The target is peptidyl-prolyl cis-trans isomerase from Salisediminibacterium halotolerans.

Target sequence: MKEMIVRIKGNVKHPITLDPGVWIFDDRRFTLDAFFSGDVSHVEHKEVKALGDAWDNQRKGLNPQSNQNIIHVDKKDLTENSLAVPLKPFLDNAALNDDAEFVHLMDGSGNGSTVTKQEAESGILAFSKEGRPLKDTGPVHFYFGDGSNEGEPITHIEVIEIV

Starting minibinder: SPPIPPRQAARNIMEKAGSPEEAAQLAVLYARYNGPRYGELLLRELRRAARRHPEMRKALLFVAEILEEVVRELKAEQ

Here is the predicted structure of the unmutated complex.
């Protein structure tokens, strides 16, 4: 299995290595649908309410369809979300130096895109698409916080270099 | 880094998922990250958890059923 890691390095106090595979356990994770949708509150309200009520009700042995008045999907559709995390907490852990201004989002050959520090700090890293790791275009994709590249994320990111 | 041990991953899924649907999503995605052998171990731990938690048994077996299908797919891709 090819290694799916991302390195933060450069103009930082603490270079770090990120393992997107463990982000499924990160409380900060969210779906891309929720992030970009104007219905985030509606989907999130349903999911939040369903999370509390349905999980408790599921402990009584009901199948997911029988105790849900919300979702009419087969089991496979339930596992096809695209997931992301905010980038900023990891930049905070790396502790960017005071003079940091730009962030290079690069593949293993050093090719990539440059964004401002502010754009990176408001951005997100997607780590799955339709329930699958980003094996062909990963390890992560970057989306701007304002949604401006929703249809065309920055892909093939395995190095995040602060300059 | 190495994957989280399967028993701990099963506990994390039970703690972090807000629904059995989300638990299935997390289990499946983590198995796809770590391969079919890891997925088999995680499946075993979810079934073990179902035996230890009767109140969640059917929900955990639902998650295990979905994960089992994905593990079979991962094996066929080898």
């Amino acid at each position: 299995m090819k290694e799916m890691i991302v390195r933060i390095k450069g103009n930082v106090k603490h270079p770090i290595t990120l393992d997107p595979g463990v982000w499924i356990f990160d409380d900060r994770r969210f779906t891309l649908d929720a992030f970009f949708s104007g219905d985030v509150s509606h989907v999130e309200h349903k999911e939040v309410k369903a999370l509390g009520d349905a999980w408790d009700n599921q402990r009584k042995g009901l199948n997911p369809q029988s105790n849900q008045n919300i979702i009419h999907v087969d089991k496979k559709d339930l596992t096809e979300n695209s997931l992301a995390v905010p980038l900023k907490p990891f930049l905070d852990n790396a502790a960017l130096n005071d003079d940091a201004e730009f962030v290079h989002l690069m593949d293993g050959s050093g090719n990539g895109s440059t964004v401002t520090k502010q754009e990176a700090e408001s951005g997100i890293l997607a780590f799955s698409k339709e329930g699958r790791p980003l094996k062909d275009t990963g390890p992560v994709h970057f989306y701007f916080g304002d949604g401006s590249n929703e249809g065309e994320p920055i892909t093939h990111i395995e190095v995040i270099e602060i300059v | 880094s190495p994957p989280i041990p399967p028993r701990q991953a099963a506990r994390n899924i039970m703690e972090k998922a807000g629904s059995p649907e989300e638990a299935a999503q997390l289990a499946v995605l983590y198995a796809r990250y770590n391969g079919p052998r890891y997925g088999e171990l995680l499946l075993r731990e979810l079934r073990r958890a179902a035996r230890r938690h009767p109140e969640m048994r059917k929900a955990l077996l639902f998650v295990a059923e979905i994960l089992e299908e994905v593990v079979r797919e991962l094996k066929a891709e080898q």

Every structure and change in binding here is predicted, not measured.

Q: Would you keep or drop the binder mutant Glu21Leu, Ala59Val, Glu73Gln?

A: Drop it; predicted binding suffers badly against the starting design, our first incumbent. In that design, Glu21 lies against target Leu78 and Ala59 against target Trp55, while Glu73 grazes target Arg132. The mutant cannot be placed reliably, leaving the cause open.

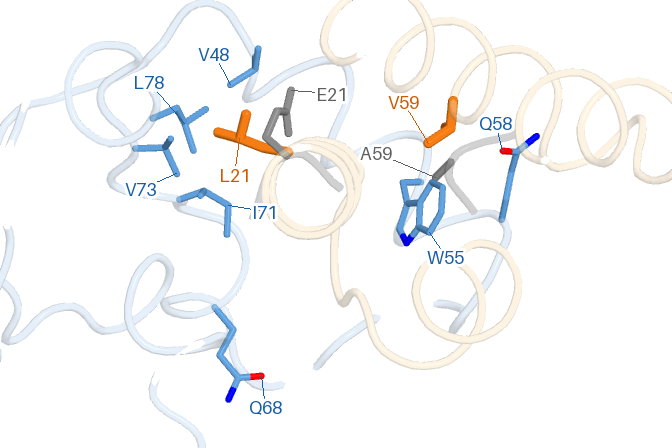
Glu21Leu and Ala59Val, old side chains gray and new orange, with target Trp55 and Leu78 in blue. Dashes in these pictures mark polar contacts in a single prediction; some don't hold up in repeat predictions, and the text doesn't count them.

Q: Is Leu29Asn, Tyr30Leu, Ala59Arg likely to gain or lose affinity?

A: It is predicted to lose affinity, and its placement is uncertain. On helix 2, Leu29 and Tyr30 cover target Ile24, with Tyr30 also reaching target Phe25. Thinning this nonpolar cover may hurt, as may putting arginine beside target Trp55.

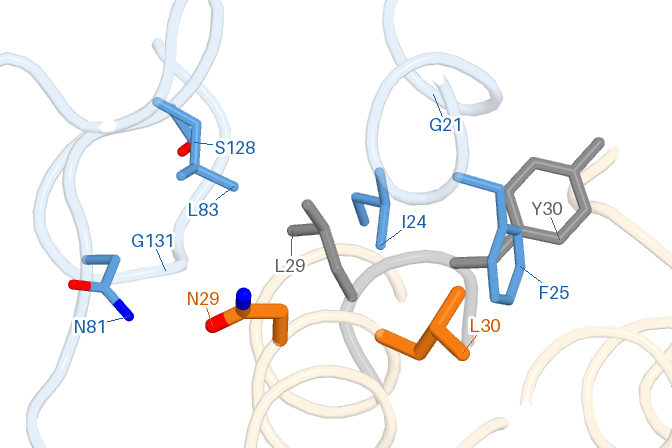
Leu29Asn and Tyr30Leu with target Ile24, Phe25 and Ser128.

Q: Would Ile13Tyr with Phe62Tyr be a gain or a loss?

A: A large predicted loss. Ile13 meets target Phe25, and Phe62 meets target Leu78. Hydroxyl groups may suit these greasy sites poorly, though no dependable structure shows it.

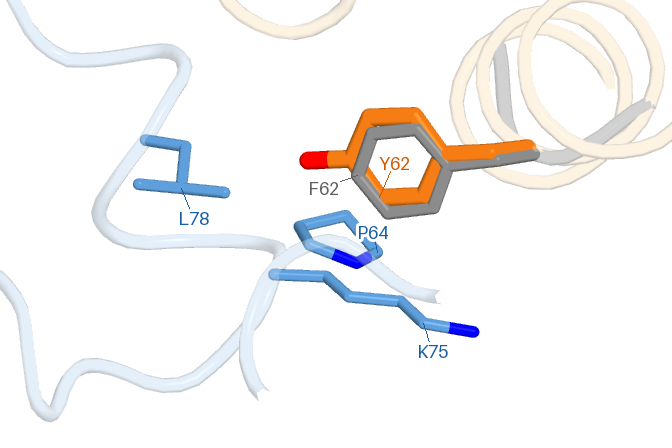
Phe62Tyr, overlaid on the earlier design's pose, with target Lys75 and Leu78.

Q: How does Glu22His, Leu26Ala, Leu29Pro compare with the incumbent?

A: It is expected to underperform greatly, with no clear binding mode. It gives up Glu22's salt bridge with target Arg29 and two leucines resting on target Ile24. Proline, lacking a backbone NH, may also distort helix 2.

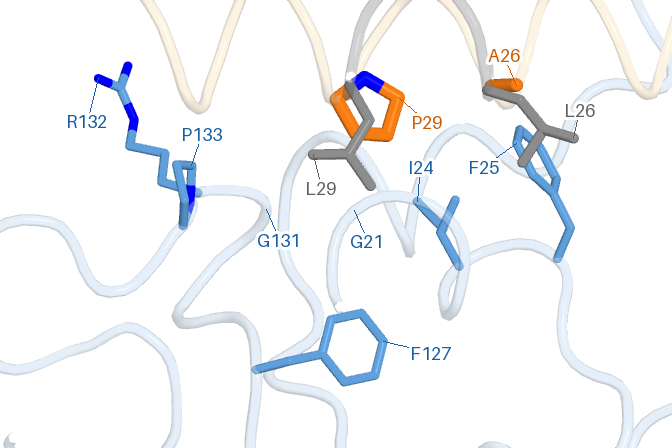
Leu29Pro and Leu26Ala with target Ile24, Phe25 and Arg132.

Q: Would you keep or drop Glu21Ile, Leu29Phe, Phe62Trp?

A: Drop it; modelled binding falls sharply. Glu21 and Phe62 share target Leu78, and Leu29 fits among target Ile24, Ser128, Arg132 and Pro133. The bulkier replacements may crowd these sites, but the mutant's position is too uncertain to tell.

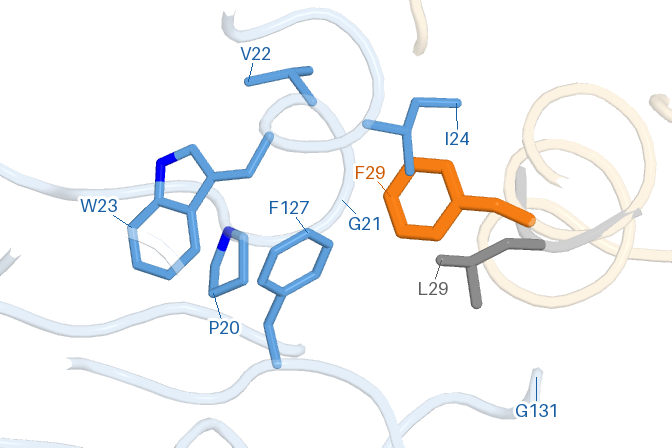
Leu29Phe, overlaid on the earlier design's pose, with target Gly21, Ile24 and Phe127.

Q: Is Ala24Ser, Leu26Ala, Ala59Gly likely to gain or lose affinity?

A: Likely neither; predicted affinity holds, so the incumbent stays. Binder position 24 remains marginal, while Ala26 and Gly59 only brush target Ile24 and Trp55, respectively. The binder moves, and new contacts may compensate: Ala9 meets target Phe25, and Arg32 hydrogen-bonds to the backbone of target Gly131.

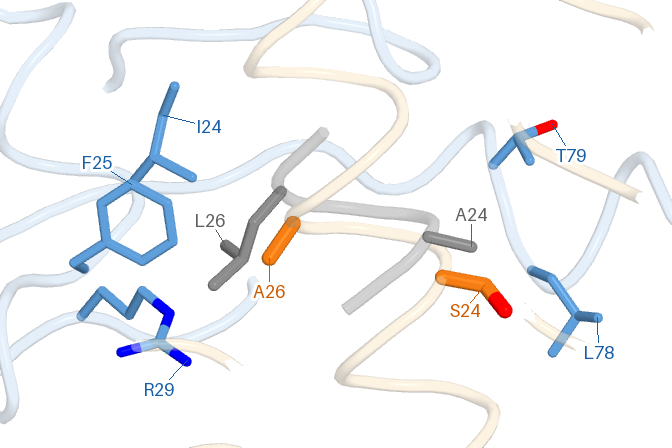
Leu26Ala and Ala24Ser with target Ile24, Phe25 and Leu78.

Q: Would Pro20Val with Tyr33Met be a gain or a loss?

A: A predicted gain, making this the incumbent. Val20 keeps target Gln58 but leaves Trp55. Met33 retains target Gly21 and Pro133 without tyrosine's hydrogen bond to the target Phe127 backbone. These losses do not explain the gain, which may arise elsewhere: Ala9 meets target Phe25, Ala17 meets target Trp55, and Arg32 hydrogen-bonds to target Gly131.

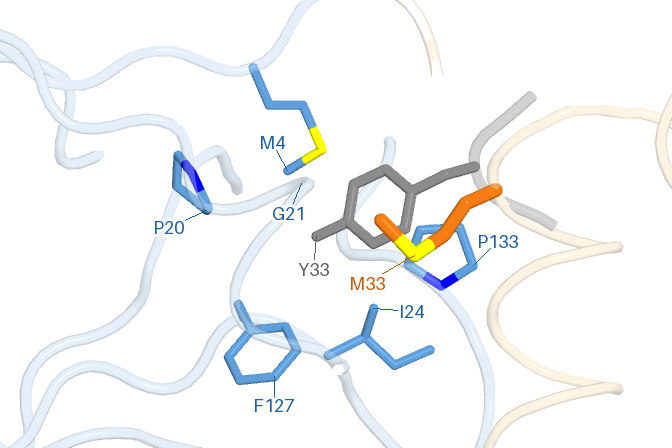
Tyr33Met with target Gly21, Phe127 and Pro133.

Q: How does Ala17Ser, Ala23Gly, Glu69Gln compare with the incumbent?

A: It is predicted to fall far short, without a reliable placement. Both alanines lean on target Trp55, and Glu69 pairs with target Lys75. Less nonpolar surface against the ring and a lost salt bridge could each contribute.

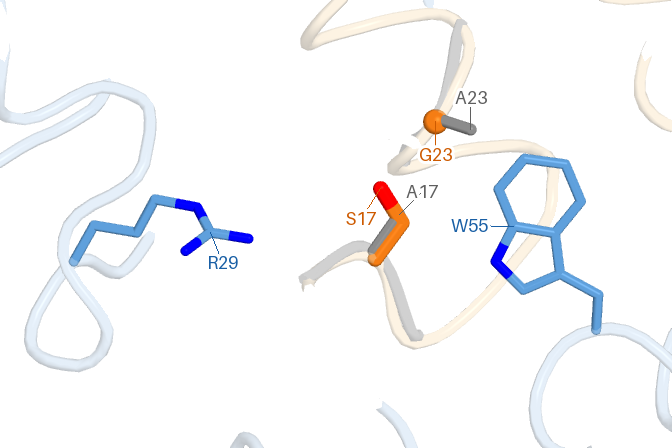
Ala17Ser and Ala23Gly, overlaid on the earlier design's pose, with target Arg29 and Trp55.

Q: Would you keep or drop Lys16Arg, Met33Tyr, Lys58Glu?

A: Drop it; computed binding is much poorer. Lys16 forms a salt bridge with target Asp27, Met33 covers target Gly21 and Pro133, and Lys58 skims target Pro64. Arginine preserves the charge but changes its geometry. Without a trustworthy structure, no replacement can be singled out.

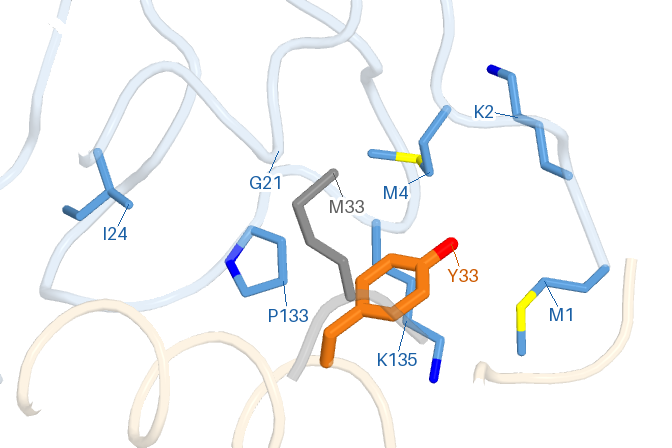
Met33Tyr with target Gly21, Ile24 and Pro133.

Q: Is Ser19Asn, Val20Pro, Tyr30Trp likely to gain or lose affinity?

A: It is predicted to gain a great deal and becomes the incumbent. The restored Pro20 settles against target Leu51, Gly52 and Trp55 in place of valine's contact with target Gln58. Trp30 keeps target Ile24 and Phe25, perhaps covering them better with its broader ring. Asn19, like serine, only grazes target Trp55. Elsewhere, Glu15 adds a backbone hydrogen bond with target Arg59.

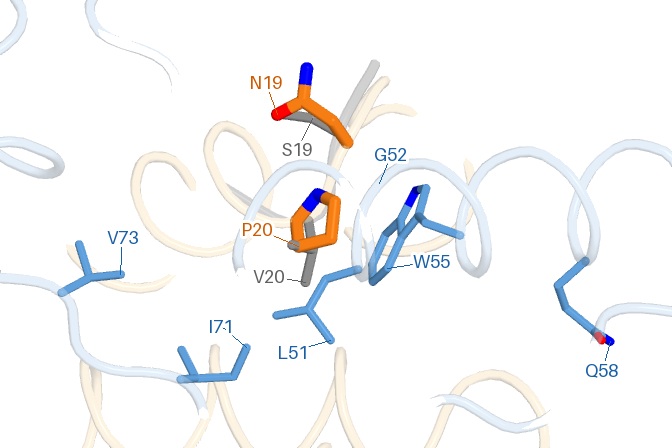
Val20Pro and Ser19Asn with target Leu51, Gly52, Trp55 and Gln58.

Q: Would Leu29Gln, Met56Glu, Phe62His be a gain or a loss?

A: A large predicted loss. Gln29 keeps only target Ile24. Phe62 contacts target Val48, Leu51, Ile71, Val73 and Leu78, whereas histidine reaches just target Ile70 and Ile71. Glu56 trades target Trp55 and Gln58 for a salt bridge with target Arg59. The binder shifts, and the charge pair apparently cannot repay the lost nonpolar packing.

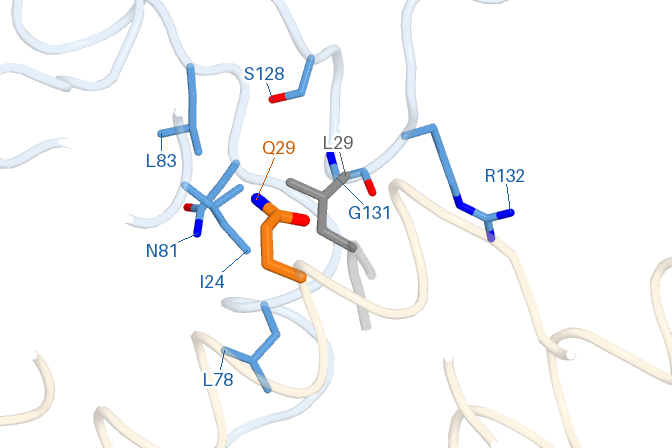
Leu29Gln with target Ile24, Ser128 and Arg132.

Q: How does Val28Ser, Glu69Lys, Val70Glu compare with the incumbent?

A: It is expected to do much worse. Ser28 nearly lets go of target Thr79. Lys69 leaves target Lys75, plausibly through repulsion, and Glu70 pairs with that lysine instead. The binder moves and Pro20 loses target Leu51 and Gly52, which may outweigh the new pairing.

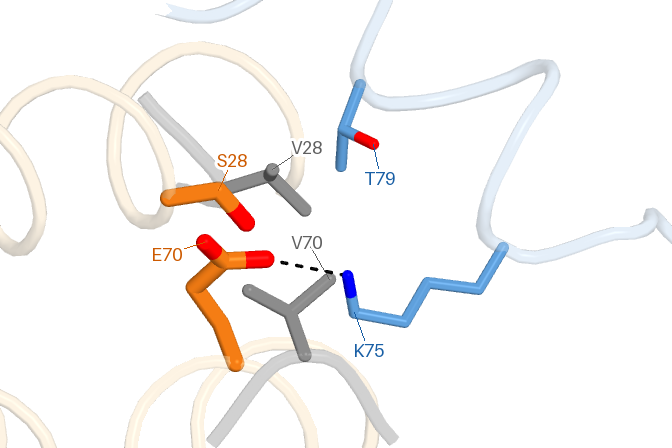
Val28Ser and Val70Glu with target Lys75 and Thr79.

Q: Would you keep or drop Glu21Asp with Glu77Gln?

A: Drop it; predicted binding suffers. Asp21 still rests on target Leu78, Gln77 loses a faint contact with target Arg132, and Lys58 parts from target Asn67. These small changes explain little, although neutralizing Glu77 may weaken attraction to the arginine.

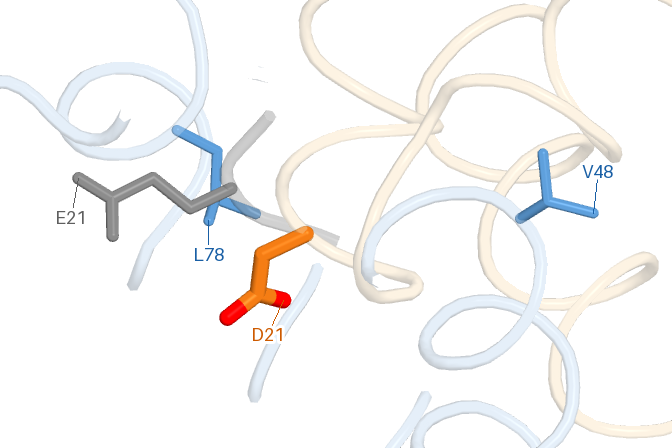
Glu21Asp with target Val48 and Leu78.

Q: Is Glu15Gln, Val28Glu, Phe62Tyr likely to gain or lose affinity?

A: A steep loss is predicted, and the mutant's placement is doubtful. Glu15's hydrogen bond with target Arg59 involves backbone, so it might survive. Likelier problems are a charge replacing Val28 against target Thr79 and a hydroxyl entering Phe62's hydrophobic pocket.

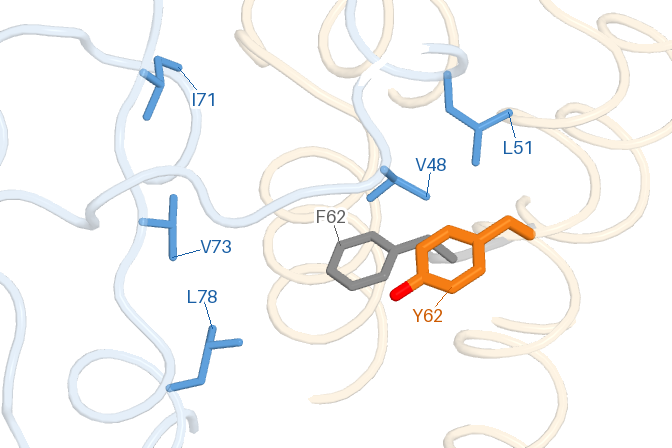
Phe62Tyr with target Val48, Leu51, Ile71, Val73 and Leu78.

Q: Would Val28Ala, Lys58Glu, Ala59Val be a gain or a loss?

A: A predicted gain, and all three carry forward. Ala28 still touches target Thr79 and may make room for Arg32, which now hydrogen-bonds to that residue's side chain and backbone. Val59 offers more nonpolar surface to target Leu51 and Trp55, while Glu58 largely withdraws from target Asn67 and Gln68. Both Ala59Val and Lys58Glu appear in earlier losing mutants, so a group's result need not describe each member.

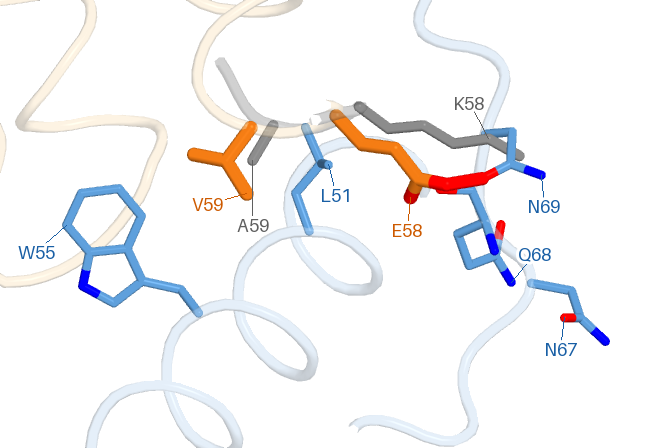
Lys58Glu and Ala59Val with target Leu51, Trp55 and Gln68.

Q: How does Asn12His, Gln25Arg, Met33Tyr compare with the incumbent?

A: It is predicted to trail by a wide margin. His12 stays on target Phe25, but Arg25 lacks glutamine's hydrogen bond to target Asn81. Tyr33 regains its bond to target Phe127, yet the binder shifts and Arg32 loses a hydrogen bond to target Thr79. Extra local contact may come at the expense of overall fit.

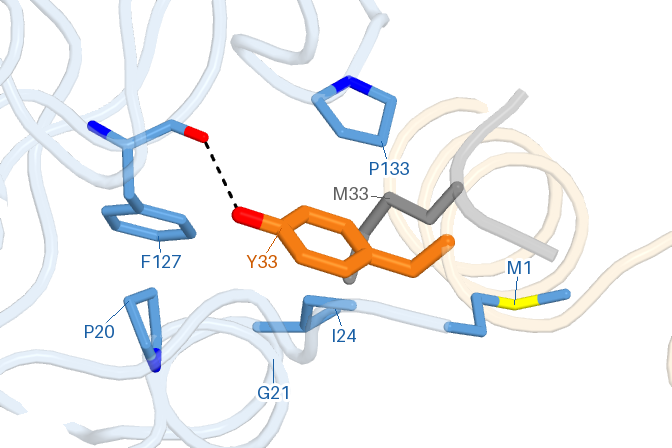
Met33Tyr with target Pro20, Gly21, Ile24, Phe127 and Pro133.

The best design carries Ser19Asn, Val28Ala, Tyr30Trp, Tyr33Met, Lys58Glu and Ala59Val. It is predicted to bind far better than the start, with a confidently modelled interface.

Final sequence: SPPIPPRQAARNIMEKAGNPEEAAQLAALWARMNGPRYGELLLRELRRAARRHPEMREVLLFVAEILEEVVRELKAEQ

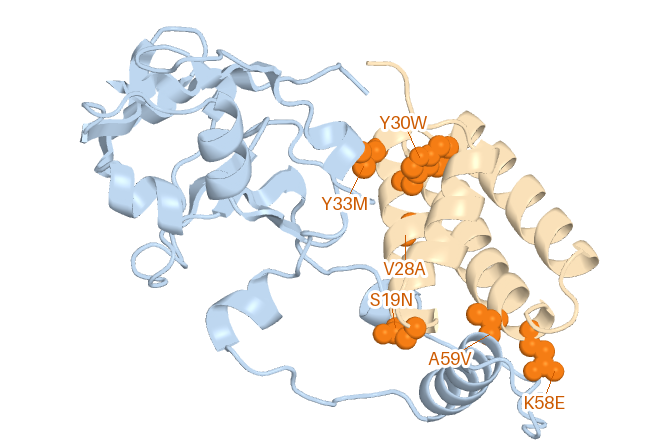
The final complex, target pale blue and binder pale orange, with side chains that differ from the start as orange spheres.

The predictions favor nonpolar cover on three target patches. Target Ile24 and Phe25 take binder Ile13, Leu26, Leu29, an aromatic Trp30 and a flexible Met33. The target helix bearing Leu51 and Trp55 takes compact Pro20, Ala23 and Val59. The pocket around target Ile71, Val73 and Leu78 takes Phe62. Around these, the favored design pairs Lys16 with target Asp27, Glu22 with target Arg29 and Glu77 with target Arg132, and has hydrogen bonds from Gln25 to target Asn81 and from Arg32, near a small Ala28, to target Thr79 and Gly131.

The predictions disfavor mutants that replace binder Leu29 or Phe62, make position 28 polar, remove the negative charge at 69 or return tyrosine to 33. Because every replacement comes with others, these are trends rather than isolated effects.